Redesigning a minibinder against a Cyanophyceae transposase

The target was a transposase from Cyanophyceae, possibly just one domain of it: MGAGTKYNVRLTPEQREDLQRVARNGYQSAKMILHARILLMADRAHPEGNWTDLQIAQALSVHSNTVARIRKLFVTGGEERALNRKVRETPPVKPKIAGEKAQRLLELYASQPPKGKDYWSLSLLVSELKARGLVKSICRETVRKVLKEHGIVLSRRKISP

The starting minibinder: HPPTPEERRAIERMIVILRRMIYQVERELAALRAWYARTEGDEGLADERTYVLFMMVALGHELNDLKFMLRYNQARLQ

Structure prediction before any mutation:
Amino acid sequence: MGAGTKYNVRLTPEQREDLQRVARNGYQSAKMILHARILLMADRAHPEGNWTDLQIAQALSVHSNTVARIRKLFVTGGEERALNRKVRETPPVKPKIAGEKAQRLLELYASQPPKGKDYWSLSLLVSELKARGLVKSICRETVRKVLKEHGIVLSRRKISP
Amino acid sequence: HPPTPEERRAIERMIVILRRMIYQVERELAALRAWYARTEGDEGLADERTYVLFMMVALGHELNDLKFMLRYNQARLQ
Repeated sequence: MGAGTKYNVRLTPEQREDLQRVARNGYQSAKMILHARILLMADRAHPEGNWTDLQIAQALSVHSNTVARIRKLFVTGGEERALNRKVRETPPVKPKIAGEKAQRLLELYASQPPKGKDYWSLSLLVSELKARGLVKSICRETVRKVLKEHGIVLSRRKISP
Repeated sequence: HPPTPEERRAIERMIVILRRMIYQVERELAALRAWYARTEGDEGLADERTYVLFMMVALGHELNDLKFMLRYNQARLQ
């Protein structure tokens, strides 16, 4: 609802360069160019950015609600989501994480796997949670259930022969 | 049994595609990780940090799948 100024846009240098390319490219759709310009003006990490929603809306001749929506799309879905017309891929309501173990597991899963491992497995997650002292104990089934509650299913893919 | 020459070329093309996709996802995930680290302890951003964590998890899961698929295809070339 009143989420506009709540979503702070901070572009990486790579994202900023890409958005500048999009904004200057006459072969892009008008909507994509507009969204790129909104993000460039909203960027709190750059001296040419950090404009208010009202300033952006006035400069680009759009409603401030459009600015707020694009901020939200970027923060929740990144550059691809904000430049793409697709509706949200994440839940529309406030997400909740049930408990400290679940939070620590999700943060671990979102981090880079240990050196020598290309990807996470259930066994690796269990061992790393214990090794890093993030939990006293946790079983493989608990890790599987927490991940499944958040839409993640490991090792159940139809990749086998 | 080892792949035929035609199968080998298809597998090699898939490996190229997977590496490009992995690179793109890694760039996006790195940006989110940096934001999440910069905002640690900012209670005014708690809801935003939760949304970003879910996006990091979703991208991390996609990356996990892509890397598994890359290893699977690389093994078929041996």

Every structure and effect on binding here was computed, with outcomes judged from a modelled interface rather than measured.

The first design combined Glu28Asp, Tyr36Leu and Thr50Asn, and was predicted to bind far more weakly than the starting binder. Tyr36, in the binder's first helix, had hydrogen bonded to and packed against target Glu107. Thr50 had only grazed target Ile97, and Glu28 had no steady partner. The variant could not be placed reliably, so the cause was unclear. The starting binder remained the baseline.

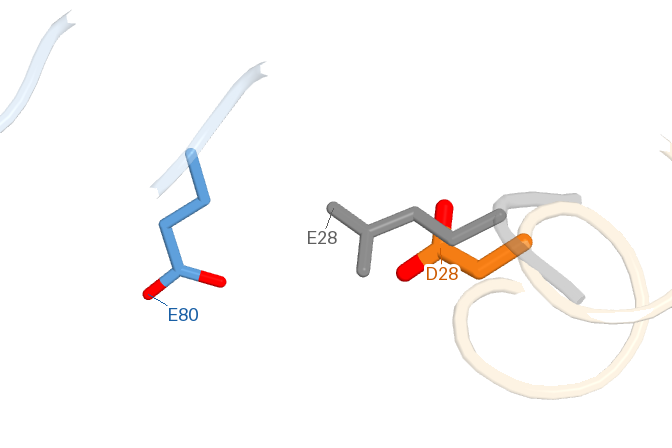
Glu28Asp near target Glu80, overlaid on the earlier pose, with the old side chain gray, the new one orange and target residues blue. Each close-up shows one of several predicted models, with close polar atoms joined by dashes; the text follows the consensus of the predictions, so the two can differ.

Glu28Tyr with Tyr36His was computed to be unfavorable. Histidine can hydrogen bond, though with a shorter reach than tyrosine, while the edit at 28 traded a charge for a bulky ring. Again the binding pose was too uncertain to show what either did.

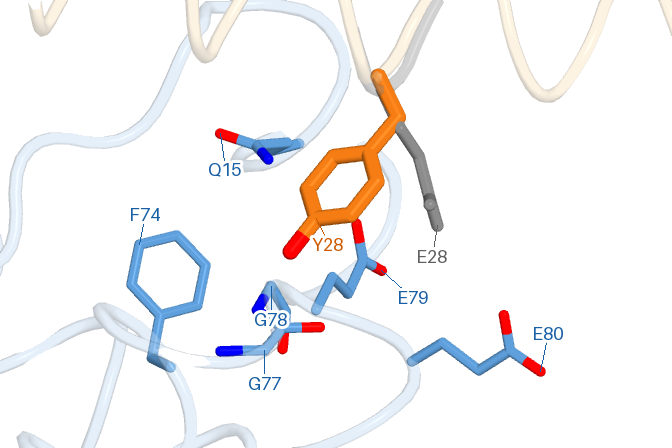
Glu28Tyr overlaid on the earlier pose, near target Gln15, Phe74, Glu79 and Glu80.

Predicted affinity rose with Phe54Tyr and Gly60Gln, both in the binder's second helix. Phe54 had packed against target Pro95, Ile97 and His150. Tyrosine kept the Ile97 and His150 contacts and hydrogen bonded to the Pro95 backbone. Gly60 had scarcely reached target Tyr109, whereas glutamine lay against Tyr109, Ala110 and Trp120. Satisfying an exposed backbone group and filling empty space could each have helped, and the pose also shifted. This design became the baseline.

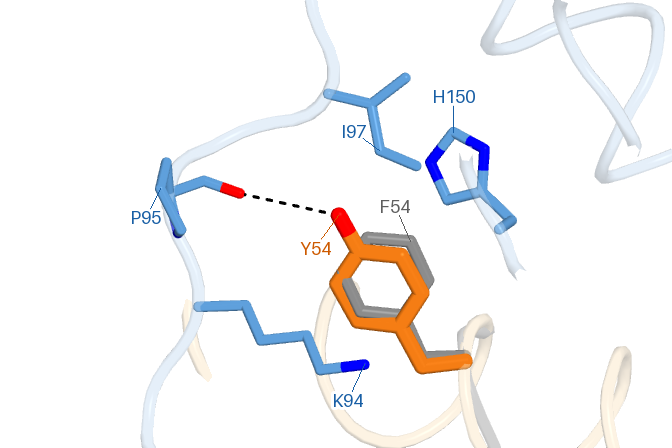
Phe54Tyr beside target Lys94, Pro95, Ile97 and His150, with the old binder overlaid on the new pose.

A design carrying Ala46Phe, Asn64Leu and Lys67Glu was expected to be a weaker binder. Leucine at 64 still touched target Tyr119 but lost asparagine's hydrogen bond to the Trp120 backbone, which a hydrocarbon side chain cannot make. Lys67 had rested against target Asp118, and glutamate hardly reached it, plausibly because like charges repel. Position 46 had no steady contact either way. The binder shifted, and its Gln60 lost Trp120 while gaining a hydrogen bond to the Tyr109 backbone.

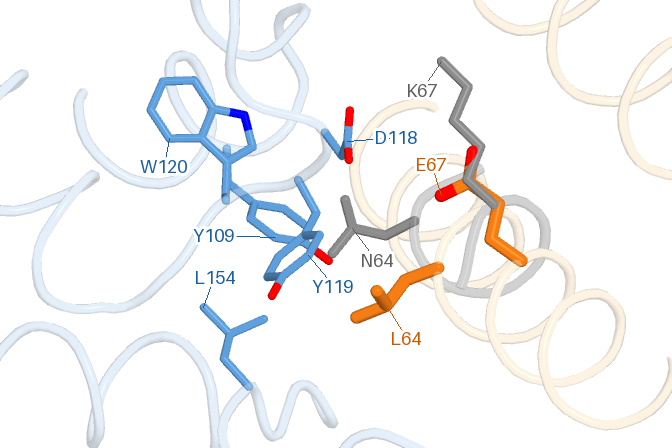
Asn64Leu and Lys67Glu near target Tyr109, Asp118, Tyr119 and Trp120.

With Ile11Leu and His61Leu, the binder was predicted to bind worse. Position 11 stayed off the interface. Leucine at 61 preserved the packing on target Tyr109 and Ile152 but gave up histidine's hydrogen bond to Tyr109. Binder Asn64 bonded to Tyr109 instead and let go of the Trp120 backbone, suggesting that these neighboring polar contacts depended on one another.

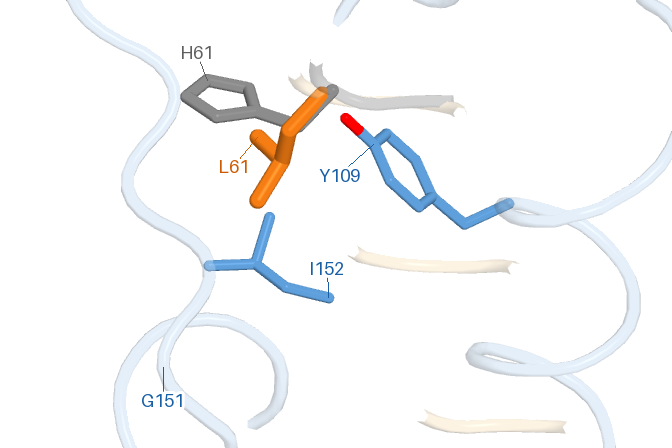
His61Leu near target Tyr109, Gly151 and Ile152, with the old binder overlaid on the new pose.

Arg33Thr, Leu53Lys and Gln60Trp together sent predicted affinity sharply down. Arg33 had hydrogen bonded to the backbone of target Ala110 and Ser111, Leu53 had packed on Leu106 and Glu107, and Gln60 had sat against Tyr109, Ala110 and Trp120. No reliable pose emerged. Shortening the arginine, putting a charge in a packed site or crowding position 60 might each have been responsible.

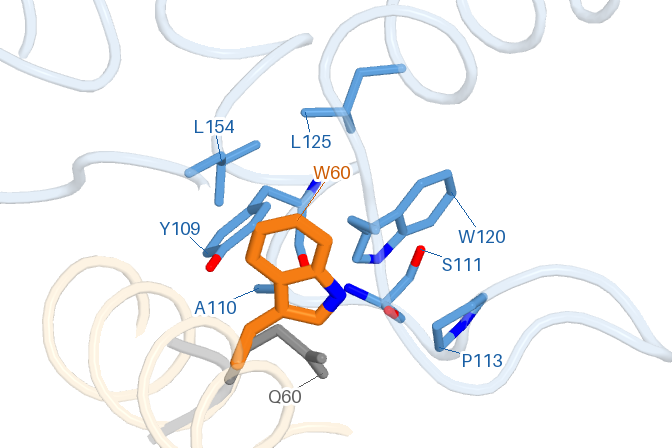
Gln60Trp overlaid on the earlier pose, near target Tyr109, Ala110, Pro113 and Trp120.

Met21Ala left predicted affinity about the same. The methionine had no steady target contact. In a shifted pose, alanine touched target Ala30 while binder Tyr54 lost Ile97, an apparently even trade. The edit was not kept.

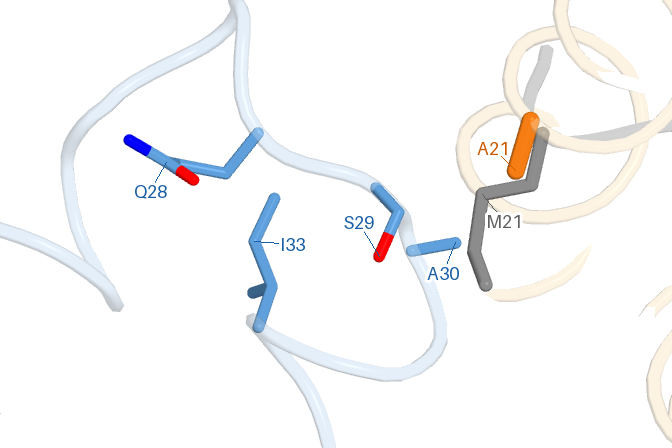
Met21Ala near target Gln28, Ser29, Ala30 and Ile33.

The combination of Tyr36Asp, Asp47Pro and Leu66His was computed to be roughly neutral. Aspartate at 36 abandoned target Glu107, position 47 still had no steady partner, and His66 brushed target Ala59 and Leu60. The pose moved, and binder Met56 lost Ala110. Tyr36's bond to Glu107 therefore seemed dispensable here, making its loss a doubtful explanation for the first two designs. The baseline stood.

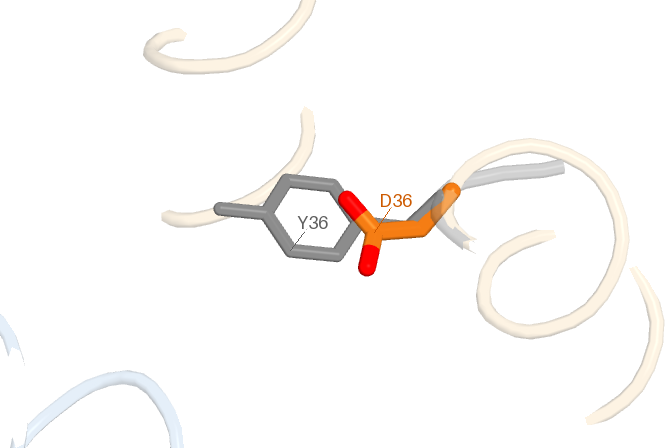
Tyr36Asp, with the old binder overlaid on the new pose and no target residue close enough to draw.

Gln60Val plus Lys67Arg was predicted to bind more weakly. The short, branched valine touched target Tyr109 and Ala110 but no longer Trp120. Arginine at 67 hydrogen bonded to the backbone of target Asp118, but the pose shifted, binder His61 lost Tyr109 and Asn64 lost Tyr119. The thinner contact with these aromatic residues probably outweighed the new bond.

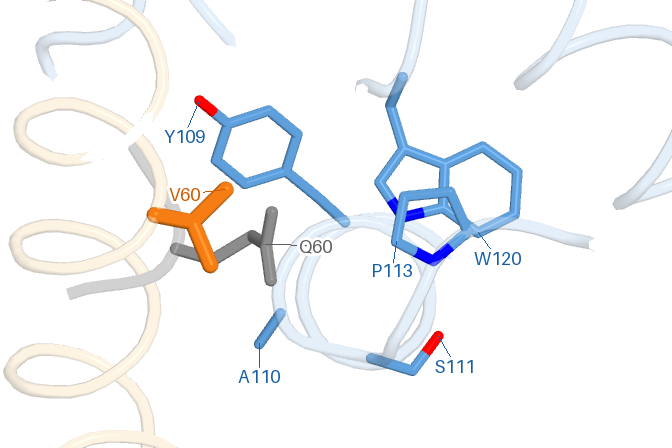
Gln60Val near target Tyr109, Ala110, Pro113 and Trp120.

Predicted affinity fell for Ile11Ser with Gln60Glu. Position 11 again made no steady contact. Glutamate, nearly the same shape as glutamine, kept target Tyr109 and Trp120 but lost Ala110, and binder Phe68 came away from Tyr119.

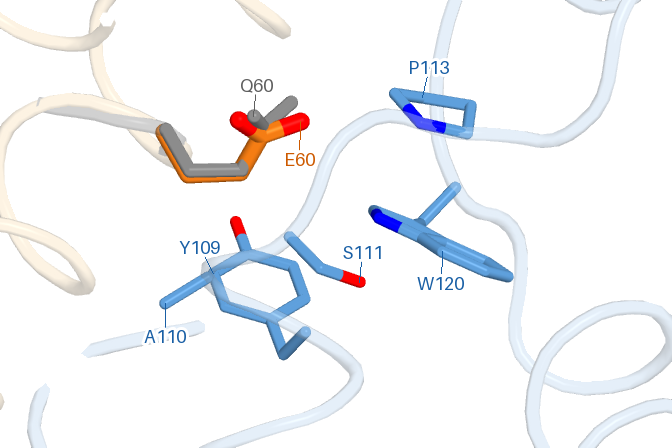
Gln60Glu near target Tyr109, Ala110 and Trp120, with the old binder overlaid on the new pose.

Gln60Glu alone was also computed to be unfavorable, so the serine was not needed for a decline. The glutamate packed as in the previous design, and this time binder His61 lost its hydrogen bond and packing with target Tyr109. A likely reason was the cost of drawing a charge out of water against aromatic rings, with no counter-charge among its contacts.

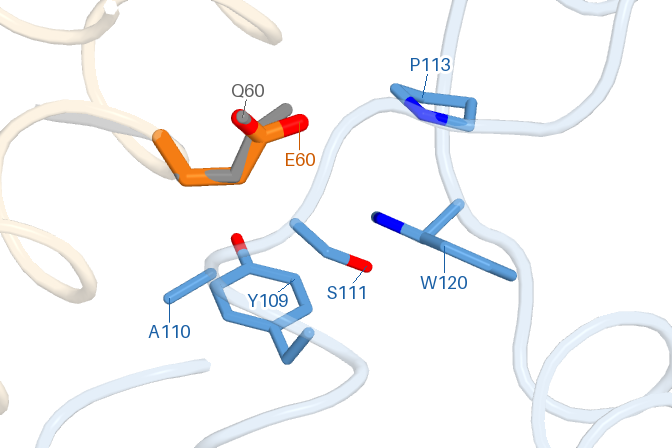
Gln60Glu near target Tyr109, Ala110, Ser111, Pro113 and Trp120.

Glu7Asp, Glu28Tyr and Phe68Tyr gave what was expected to be a weaker binder. Phe68 had packed on target Tyr119, Arg157 and Lys158, and tyrosine lost Lys158. Position 7 stayed clear of the target. In the shifted pose, Tyr28 gained packing on target Ile33 and Arg37, and binder Arg20 reached Trp51. With gains as well as a loss, the contacts did not explain the outcome.

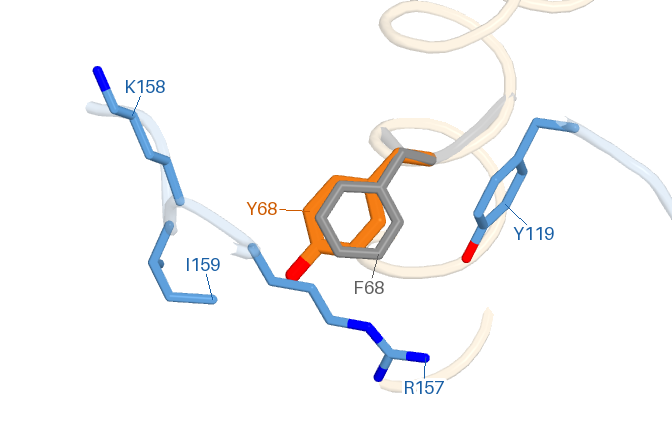
Phe68Tyr near target Tyr119, Arg157, Lys158 and Ile159, with the old binder overlaid on the new pose.

Predicted binding hardly changed with Glu62Val, Tyr72Ile and Arg76Ser. Positions 62 and 76 had no steady contacts before or after, and isoleucine at 72 gave up tyrosine's packing on target Pro161. As the pose moved, binder Arg20 formed a salt bridge with target Glu48 and binder Met21 met target Met41, perhaps compensating. The baseline was retained.

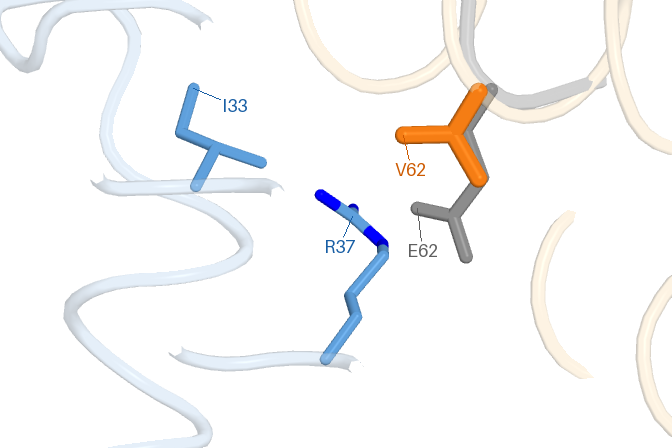
Glu62Val near target Ile33 and Arg37, with the old binder overlaid on the new pose.

Met14Lys by itself was computed to make little difference. Methionine had no steady contact from this spot in the first helix, whereas lysine hydrogen bonded to the backbone of target Gly49 and lay against Trp51. Binder Tyr54 also gained target Tyr27. Lysine suits such a site, with a carbon chain for the ring and an amine for the backbone, yet these contacts brought no clear predicted benefit and the edit was set aside.

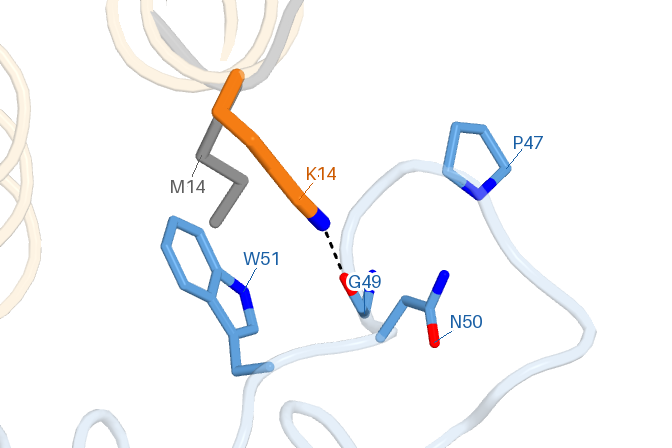
Met14Lys near target Pro47, Gly49, Asn50 and Trp51, with the old binder overlaid on the new pose.

Asp47Gln and Phe68Leu were predicted to bind about as well as the baseline, which stayed in place. Gln47 just grazed target Lys94. Leucine at 68 kept target Tyr119 and lost Arg157 and Lys158, while a shift brought binder Arg71 onto Tyr119. An aromatic ring did not appear essential at 68.

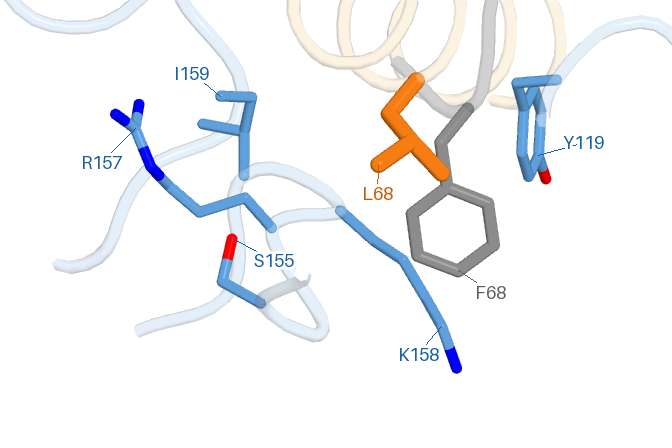
Phe68Leu near target Tyr119, Arg157, Lys158 and Ile159.

The single edit Gln60Lys was predicted to bind far worse. Lysine touched target Tyr109 and Ala110 but lost Trp120. The disruption spread: binder Arg33 lost its bond to the Ser111 backbone and its packing on Gln112, and Asn64 lost its bond to the Trp120 backbone. Together with the glutamate result, this suggested that the site disfavored either charge.

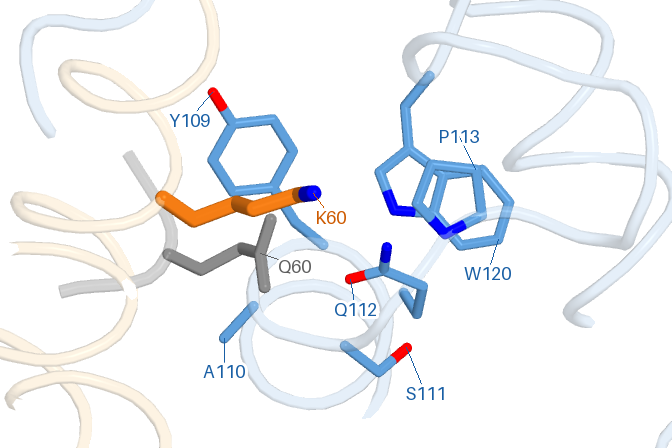
Gln60Lys near target Tyr109, Ala110, Ser111, Gln112 and Trp120.

Combining Met14Lys, Tyr51Arg and Asp65Ile raised predicted affinity greatly. None of the old residues had a steady contact in the baseline. Lys14 again engaged target Gly49 and Trp51, binder Arg51 packed on target Tyr27, and Ile65 packed on target Arg37 and Leu60. Binder Thr50 and Tyr54 added packing on Ile97 and Tyr27, respectively. Arginine's flat tip suits aromatic rings, and isoleucine is easier to bury against leucine than aspartate is. Since Met14Lys alone had been neutral, the gain presumably needed one or both of the other edits. All three entered the baseline.

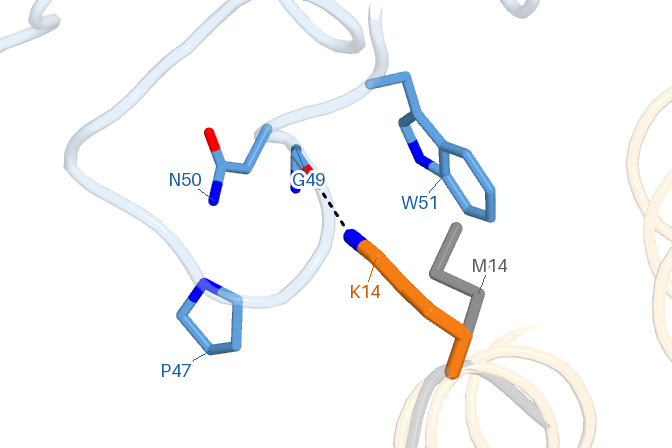
Met14Lys beside target Gly49, Asn50 and Trp51, with the old binder overlaid on the new pose.

With Asn64Gln, the binder was predicted to bind more tightly. Glutamine kept asparagine's packing on target Tyr119 and its hydrogen bond to the Trp120 backbone, and added packing on Tyr109 and Trp120. The extra methylene apparently filled more space while preserving the amide that leucine had lacked. Nearby, binder His61's bond to Tyr109 switched to a backbone hydrogen bond, Gln60 lost Ala110, Phe68 gained target Gln58 and Arg71 gained Tyr119. The edit was kept.

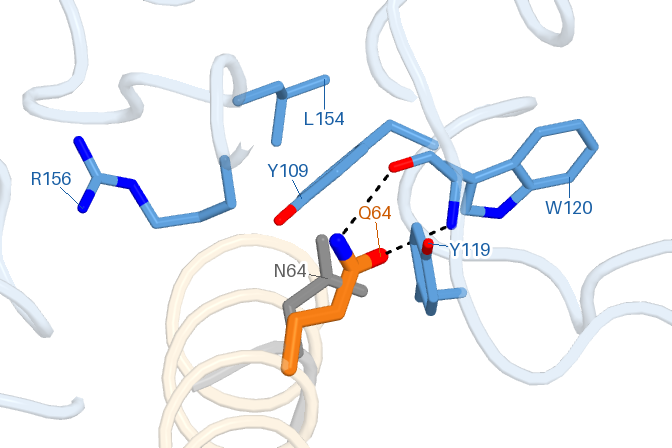
Asn64Gln near target Tyr109, Tyr119, Trp120, Leu154 and Arg156.

That design was the best overall, carrying Met14Lys, Tyr51Arg, Phe54Tyr, Gly60Gln, Asn64Gln and Asp65Ile. Its interface was modelled with confidence, and it was expected to be a far stronger binder than the start.

Its sequence: HPPTPEERRAIERKIVILRRMIYQVERELAALRAWYARTEGDEGLADERTRVLYMMVALQHELQILKFMLRYNQARLQ

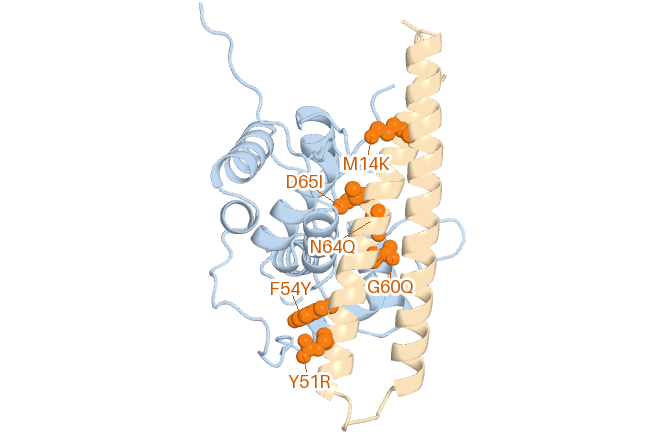
The whole final complex, with the target pale blue, the binder pale orange and side chains that differ from the start as orange spheres.

The predictions favored a second helix pressed against target Tyr109, Tyr119 and Trp120, with long, neutral amides at binder positions 60 and 64, the best-supported preferences. Between them, His61 packed on Tyr109 and Ile152. Binder Leu53 and Val57 supplied hydrophobic packing on target Leu106, and Arg33 bonded to the backbone of Ala110 and Ser111. Though never tested singly, Tyr54, Arg51 and Ile65 belonged to the favored combinations: a ring with a hydroxyl for target Ile97 and the nearby backbone, arginine for Tyr27, and a hydrophobic side chain for Arg37 and Leu60. Lys14 reached target Gly49 and Trp51, with no predicted gain alone.

Above all, the predictions argued against a charge at binder position 60. Less certainly, since other edits came along, they disfavored valine or tryptophan there, leucine at 61 or 64, and glutamate at 67 facing target Asp118.